Client: How does a binder cover a surface where greasy side chains lie among charges and exposed backbone? My target is a predicted ester cyclase from Vogesella.

Target sequence: MHTGITRRVALLTVAGGMMLSAGSWAATPLQVVQQYMAGWNAHDANQAAMAMDPEVEYYDVTVGESQYGVVVARDNVIRFFMNSFPDLKWQMLDKPVVTKNEVVFRWRFTGTNTGPNIDSSINEGKATGKPINFEGLSLVRIKNNKIVYQGDFYDALSLNKQLGNIK

Starting minibinder: DDDDDDDDDDDDEDAADSMLDIFEEFKGIFRKVRKFGSVRDVLELQLVFFEILILLFEFKQASQR

Co-folded model of the target and the binder:
């Protein structure tokens, strides 16, 4: 408890010893998603990434294929958008659909492009200064209180029109 | 039993099965179209599928009430 090794052993011991009361720190699937979104809205990519499994599969519709691993998700998705939109807000719309271990929810993403353009080929990736406001829908799968799959589908056409990246 | 049941979202007729199936099918289609479509064509198709997903979401949401 007074050294790094002691903290690690105490943490593992608490996790192992406190498994007898596992229900006291188990989160619902919706609570895990809400913790994830709180990290985004705190503009803290590490906080958002704490809700994710180390081997999370992340699907962003504009990428068109899954990316794997929490470091990739944190840096190539979460921090990427936070850098482009330093004032971003990510808001759940309507009541989510919650199944056994999955959450499907509609959302709105707002901000101002005062950081780099999301398309680095447009005007050398310079900020557009343009406001954005677009909707999406996400499917999230949770296992062991961590996001193991995050799938984002959204109106990328409106996003790019708002930025002036496409007519 | 926690460990044995965590990964068995039983593909049996859960209310979410149709959304998951459509979600996975759209991912497959996007993978193919991204390879051959123009940027505008891909973005327009993505919007159509997003609108379909919204309709499915609204239907599933109503079914849980």
């Amino acid at each position: 408890m007074h050294t790094g090794i002691t903290r690690r052993v105490a943490l593992l011991t608490v996790a192992g010893g406190m498994m007898l009361s596992a229900g006291s720190w188990a989160a619902t699937p919706l609570q895990v998603v809400q913790q994830y979104m709180a990290g985004w809205n705190a503009h803290d990519a590490n906080q958002a990434a704490m809700a994710m499994d180390p081997e999370v599969e992340y699907y962003d519709v504009t990428v068109g294929e899954s990316q794997y691993g929490v470091v990739v998700a944190r840096d190539n998705v979460i921090r990427f958008f936070m850098n482009s939109f330093p004032d971003l807000k990510w808001q759940m719309l309507d009541k989510p659909v919650v199944t056994k271990n999955e959450v499907v929810f509609r959302w709105r993403f707002t901000g101002t492009n005062t950081g780099p353009n999301i398309d680095s080929s447009i005007n050398e990736g310079k900020a557009t200064g343009k406001p954005i406001n677009f909707e999406g829908l996400s499917l999230v799968r949770i296992k062991n209180n961590k996001i193991v799959y995050q799938g984002d589908f959204y109106d990328a056409l409106s996003l790019n029109k708002q930025l002036g990246n496409i007519k | 039993d926690d460990d044995d049941d965590d990964d068995d979202d039983d593909d049996d007729e859960d209310a979410a099965d149709s959304m998951l199936d459509i979600f996975e099918e759209f991912k497959g289609i996007f993978r193919k179209v991204r390879k051959f479509g123009s940027v505008r064509d891909v973005l327009e198709l993505q919007l159509v599928f997003f609108e379909i997903l919204i309709l499915l979401f609204e239907f599933k949401q109503a079914s849980q009430r």

Consultant: It has to bury nonpolar surface while giving polar groups partners to replace the water they lose. This binder lays two helices across the target's strands and neighboring loops. The structures and binding effects I describe all come from computation, and none is measured.

Client: What does the binder's Glu13→Tyr/Leu20→Arg mutant do in helix 1?

Consultant: Predicted affinity rises, and both replacements are carried forward. Leu20 lies against the target's Glu102 and Leu139. Arginine still meets Leu139 and forms a salt bridge with Glu102, despite the target's positive Arg141 nearby. Position 13 has no steady contact either way, and binder Lys27 loses its bridge to target Glu57. Arg20 is the likelier contributor, but the pair does not separate the effects.

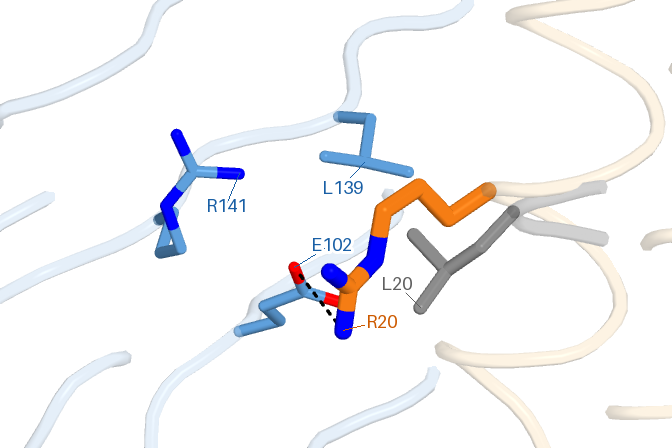
Leu20→Arg, with the old side chain gray, the new one orange, and target Glu102, Leu139 and Arg141 blue. Throughout, dashed lines are the polar contacts of just the one model drawn; the discussion ignores those that don't recur across predictions.

Client: And Gln46→Phe, in helix 2?

Consultant: Computed binding goes down sharply. Gln46 rests against target Val61 and hydrogen-bonds to its backbone. A phenyl ring cannot make that bond, which may explain the loss, but the mutant cannot be placed reliably, so its contacts are unknown.

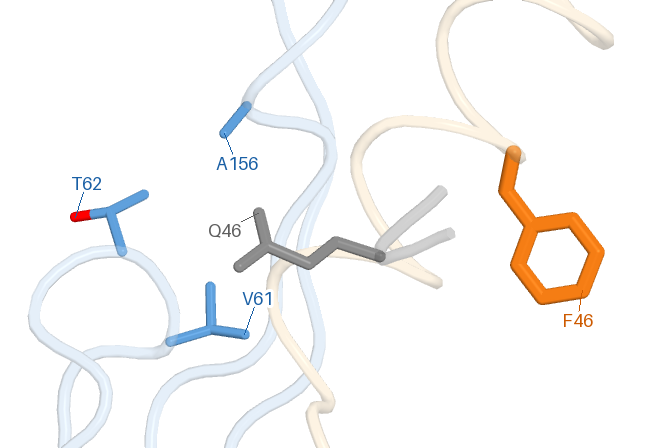
Gln46→Phe laid onto the earlier design's pose, with target Val61, Thr62 and Ala156.

Client: What about Val39→Lys, on the same helix?

Consultant: Computed binding goes up, making this the best design so far. Valine has no lasting contact, whereas the longer, positive lysine reaches target Asp119 and forms a salt bridge, a plausible source of the gain. The bridge from binder Lys27 to target Glu57 also returns.

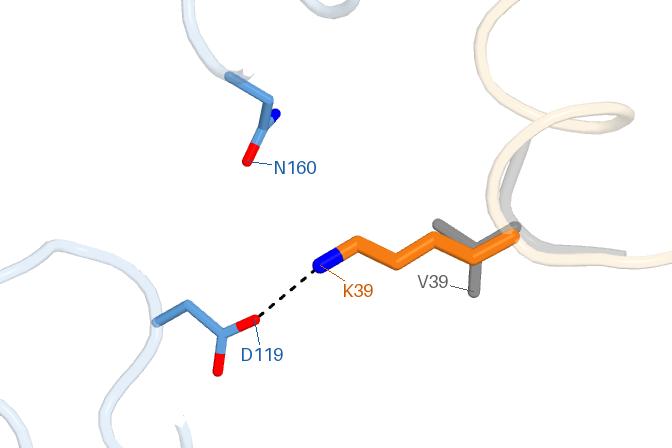
Val39→Lys with target Asp119 and Asn160.

Client: How does Ala16→Ile/Lys27→Gln fare in helix 1?

Consultant: Predicted affinity falls. Ala16 touches target Thr99, and isoleucine adds Val97, Glu102 and Val104. Gln27 preserves lysine's contacts with target Tyr59 and Phe153 and its hydrogen bond to Tyr149, but loses the Glu57 bridge. Binder Gln64 also leaves target Val97. The lost charge may outweigh the added packing, though either replacement could be responsible.

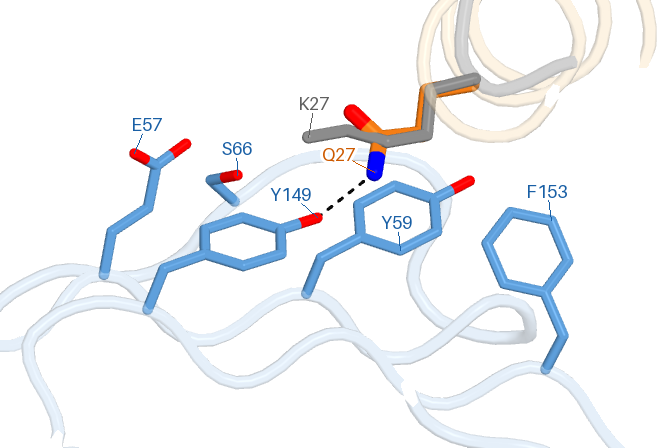
Lys27→Gln with target Glu57, Tyr59, Ser66, Tyr149 and Phe153.

Client: What happens with Phe57→Leu, in helix 2?

Consultant: Predicted affinity is about the same, so phenylalanine stays. Leucine retains the target's Val97, Val104, Arg106 and Leu137 while giving up Pro96 and Phe105, and binder Leu53 gains contact with target Leu137. A smaller hydrophobe apparently covers enough of this patch.

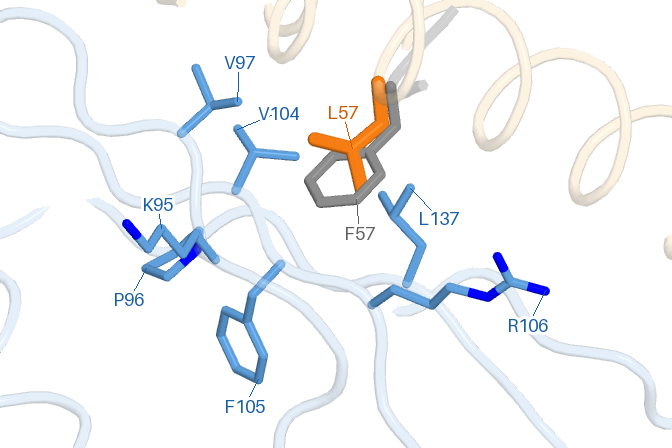
Phe57→Leu with target residues including Val97, Val104, Arg106 and Leu137.

Client: And Lys27→Tyr/Phe50→Leu, one in each helix?

Consultant: Computed binding goes down. Tyr27 sits among the target's Tyr59, Tyr149 and Phe153 and keeps the hydrogen bond, but cannot form the Glu57 salt bridge. Leu50 retains target Gly136, Tyr154 and Asp155, trading Glu135 and Leu137 for Phe153. Losing either the charge or the broad ring could matter.

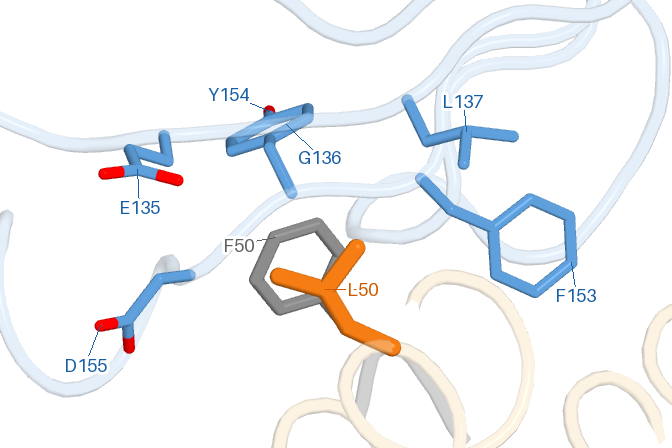
Phe50→Leu with target Glu135, Gly136, Leu137, Phe153, Tyr154 and Asp155.

Client: What comes of Met19→Ile/Gln64→Leu?

Consultant: Computed binding holds level, and neither is kept. In helix 1, isoleucine meets target Val104 just as methionine does, suggesting that either nonpolar shape serves. Near the end of helix 2, Leu64 lacks glutamine's contact with target Val97, at no evident net cost.

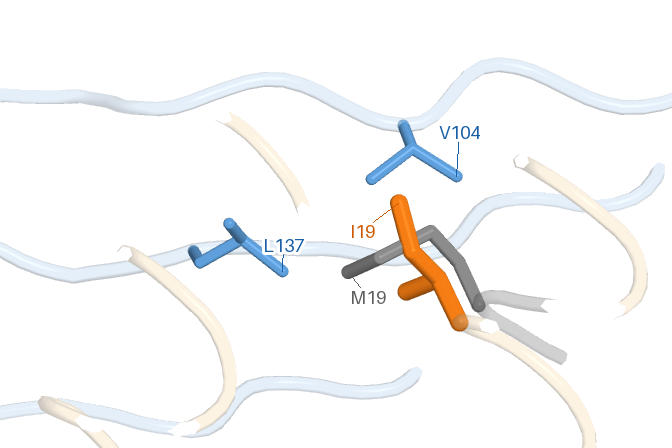
Met19→Ile with target Val104 and Leu137.

Client: What about Lys27→His alone?

Consultant: Predicted affinity falls. Histidine contacts the target's Tyr59, Tyr149 and Phe153 and still hydrogen-bonds to Tyr149. Shorter and mostly neutral, it makes no salt bridge to target Glu57. This single replacement suggests that packing and hydrogen bonding do not make up for lysine's charge and reach.

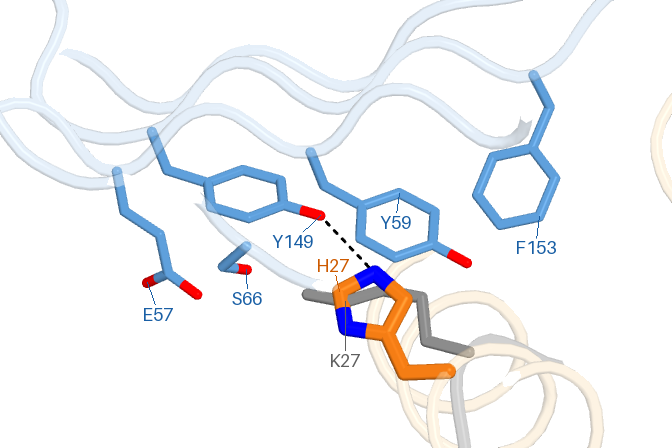
Lys27→His with target Glu57, Tyr59, Ser66, Tyr149 and Phe153.

Client: And Lys27→Glu?

Consultant: Computed binding goes down here too. Of lysine's partners on the target, only Tyr59 remains. Glutamate brings a negative charge toward target Glu57, so repulsion probably takes the place of attraction.

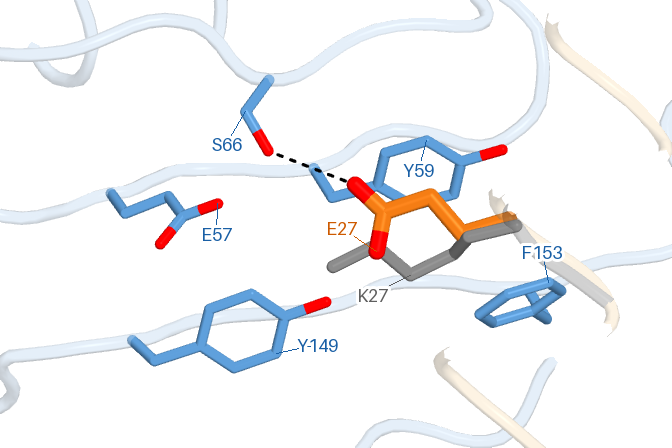
Lys27→Glu with target Glu57, Tyr59, Ser66, Tyr149 and Phe153.

Client: How does Ile54→Leu do in helix 2?

Consultant: It leaves predicted affinity essentially unchanged, and isoleucine stays. Ile54 lies against target Arg106 and Leu137, while leucine keeps only Arg106. The different branching seems tolerable, perhaps because other binder residues also cover Leu137.

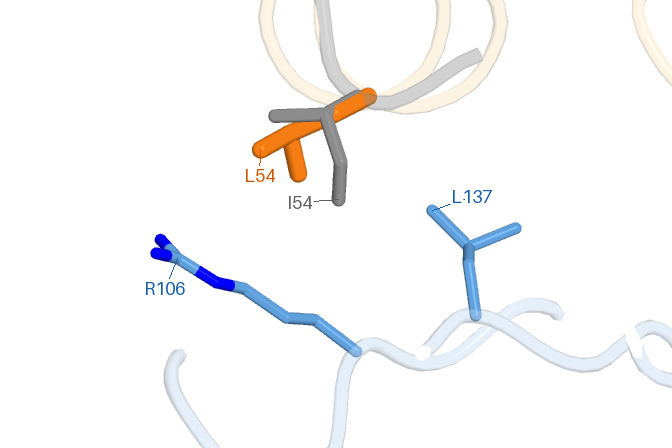
Ile54→Leu with target Arg106 and Leu137.

Client: What does Arg20→Lys do?

Consultant: Predicted affinity falls. Lysine keeps target Leu139 but loses the Glu102 salt bridge and lies against the target's like-charged Arg141. Binder Lys27 loses its bridge as well. Positive charge alone seems insufficient at position 20, where arginine's longer reach and broad guanidinium group may be what engages Glu102.

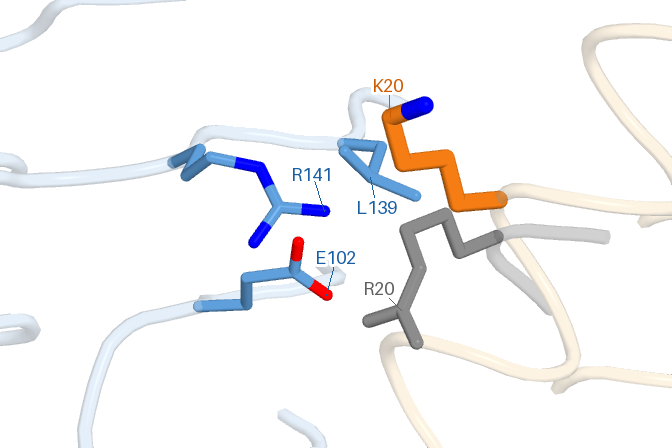
Arg20→Lys with target Glu102, Leu139 and Arg141.

Client: And Lys27→Tyr/Leu53→Phe?

Consultant: Computed binding goes down a long way. Tyr27 now touches target Tyr59 and Glu65, without lysine's links to Glu57, Tyr149 and Phe153. In helix 2, Phe53 meets target Phe153 as leucine does. Its extra bulk might disturb nearby packing, but the two effects cannot be separated.

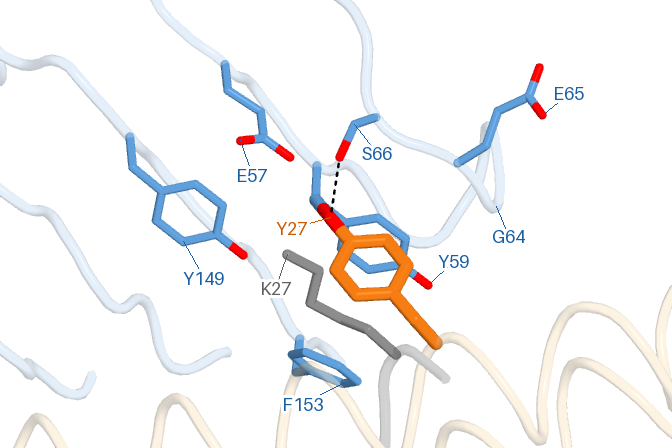
Lys27→Tyr with target residues including Glu57, Tyr59, Glu65, Tyr149 and Phe153.

Client: What about Phe49→Glu, in helix 2?

Consultant: Predicted affinity falls steeply. Phe49 has no steady target contact in the best design so far, while glutamate touches target Phe153. Binder Phe26 loses that same ring, and binder Lys27 loses its hydrogen bond to target Tyr149. A charge is probably costly in these nonpolar surroundings, and phenylalanine may also support the binder's own fold.

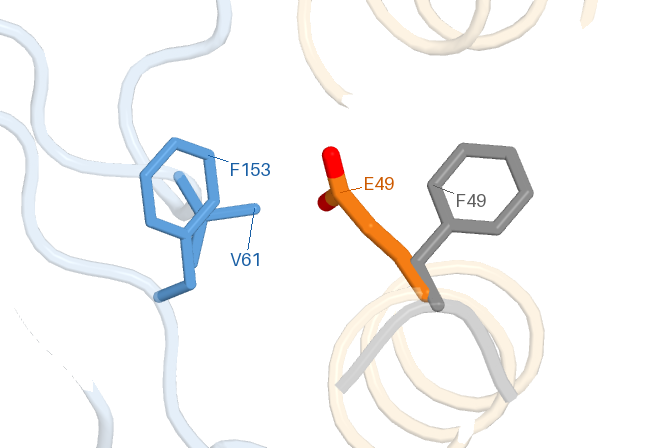
Phe49→Glu with target Val61 and Phe153.

Client: How does Phe30→Ile fare in helix 1?

Consultant: Predicted affinity rises, and this becomes the best design so far. Phe30 rests on target Val61, whereas the smaller isoleucine only grazes Tyr59, Val61 and Gly64. The contacts do not explain the gain.

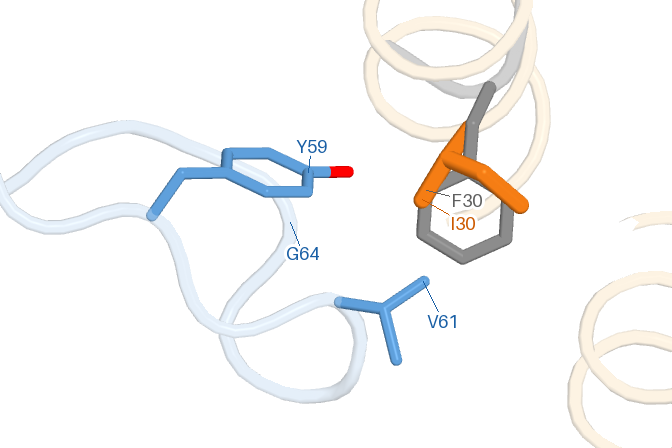
Phe30→Ile with target Tyr59, Val61 and Gly64.

Client: And Gln46→Ala?

Consultant: Computed binding goes down greatly, and no trustworthy arrangement of the complex emerges. Alanine's methyl group cannot supply glutamine's hydrogen bond to the backbone of target Val61. Since a small side chain and a large one both do badly, the missing bond is a likelier cause than crowding alone.

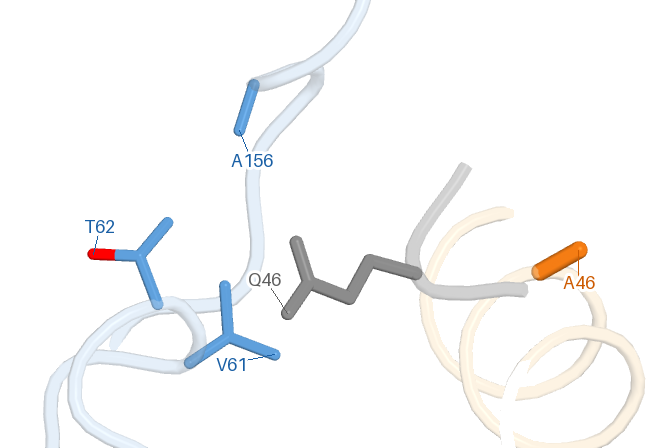
Gln46→Ala laid onto the earlier design's pose, with target Val61, Thr62 and Ala156.

Client: What happens with Tyr13→Phe/Glu58→Leu?

Consultant: Predicted affinity hardly moves, so neither is adopted. Position 13 still has no stable partner. In helix 2, Leu58 gives up glutamate's salt bridge with target Arg106 and merely brushes Asp94, while binder Ile30 gains target Phe153. That bridge may be worth little, or the other changes may offset its loss.

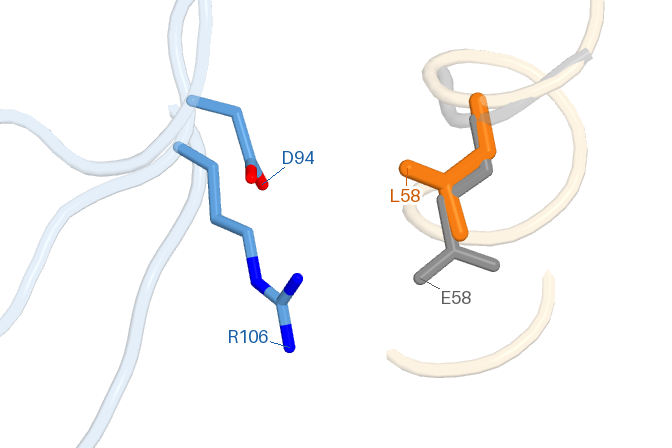
Glu58→Leu with target Asp94 and Arg106.

Client: What about Gln61→Asn, further along helix 2?

Consultant: Computed binding stays about level, and glutamine remains. The shorter amide preserves the hydrogen bond to the backbone of target Lys95 and also nestles against that residue. Binder Lys27 loses its bridge to target Glu57, so that bridge does not track every outcome.

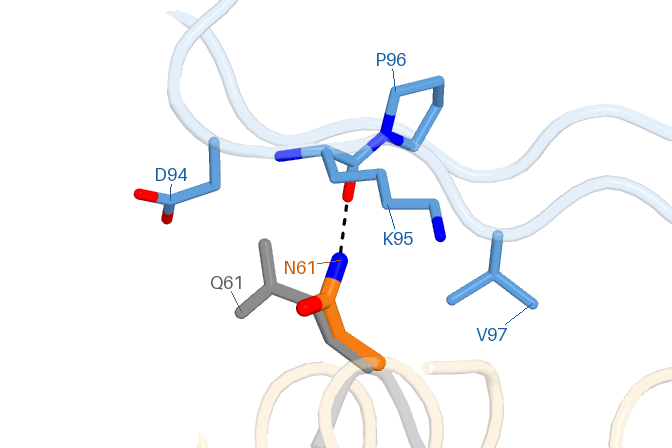
Gln61→Asn with target Asp94, Lys95, Pro96 and Val97.

Client: And Arg31→Lys, in helix 1?

Consultant: There is no clear change in predicted affinity, so arginine stays. It only skims target Gly64, and lysine skims Gly64 and Glu65. Keeping the charge at such a peripheral position presumably alters little.

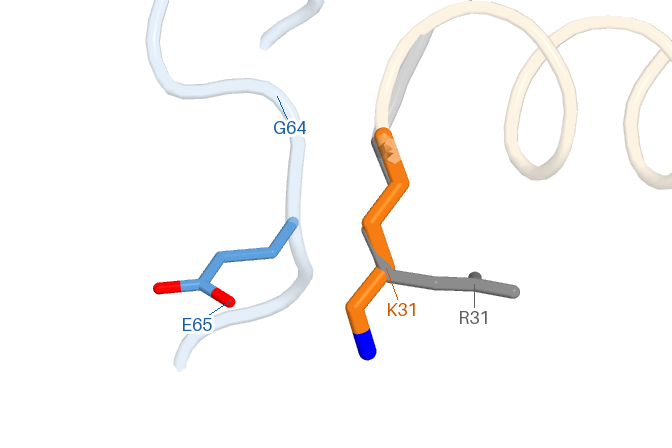
Arg31→Lys with target Gly64 and Glu65.

Client: How does Arg40→Asp/Leu53→Phe do in helix 2?

Consultant: Computed binding goes down heavily, and the binder sits differently. Arg40, though near the target's positive Lys161, contacts Ile166 and hydrogen-bonds to the backbone of Lys167. Aspartate holds none of these, and Phe53 lacks leucine's contact with target Phe153. Both mutants containing Phe53 do very poorly, which casts suspicion on it without isolating it.

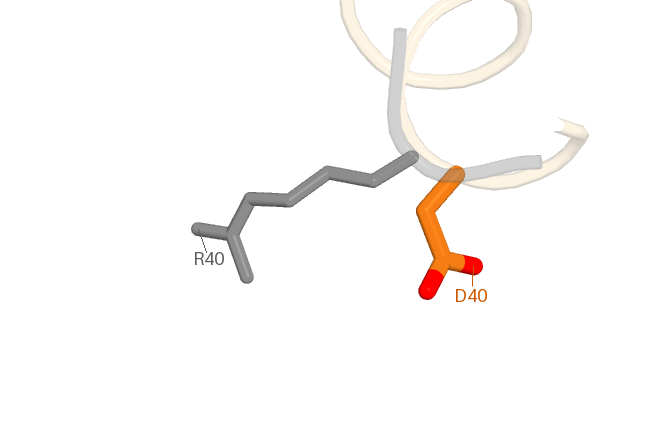
Arg40→Asp, with the old binder laid onto the new pose and no target residue close enough to draw.

Client: Which design is best overall?

Consultant: The one carrying Glu13→Tyr/Leu20→Arg/Phe30→Ile/Val39→Lys. Its predicted affinity is far above that of the start, and its interface is modelled with confidence.

Final sequence: DDDDDDDDDDDDYDAADSMRDIFEEFKGIIRKVRKFGSKRDVLELQLVFFEILILLFEFKQASQR

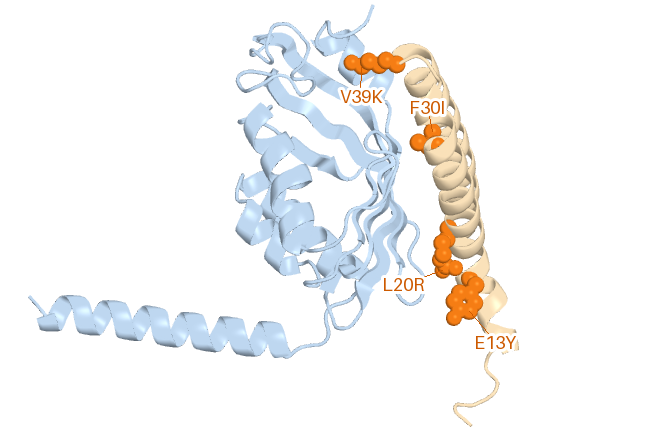
The final complex, with the target pale blue, the binder pale orange, and side chains that differ from the start as orange spheres.

Client: So what does this target want from a binder?

Consultant: The predictions favor a nonpolar center. Binder Phe23, Phe26, Phe49 and Leu53 gather around target Phe153, while binder Phe50, Ile54 and Phe57 cover target Leu137 and its neighbors. Leucine is tolerated at binder position 54 or 57, and isoleucine is preferred to phenylalanine at 30.

Around that center, they favor polar side chains that reach particular partners: binder Gln46 for the backbone of target Val61, and binder Arg20, Lys27 and Lys39 for target Glu102, Glu57 and Asp119, respectively.

They argue against losing the amide at binder position 46, putting an acid at 49, shortening Arg20 to lysine, or making position 27 neutral or negative. Phenylalanine at 53 and aspartate at 40 also look risky, though that evidence comes only from paired replacements.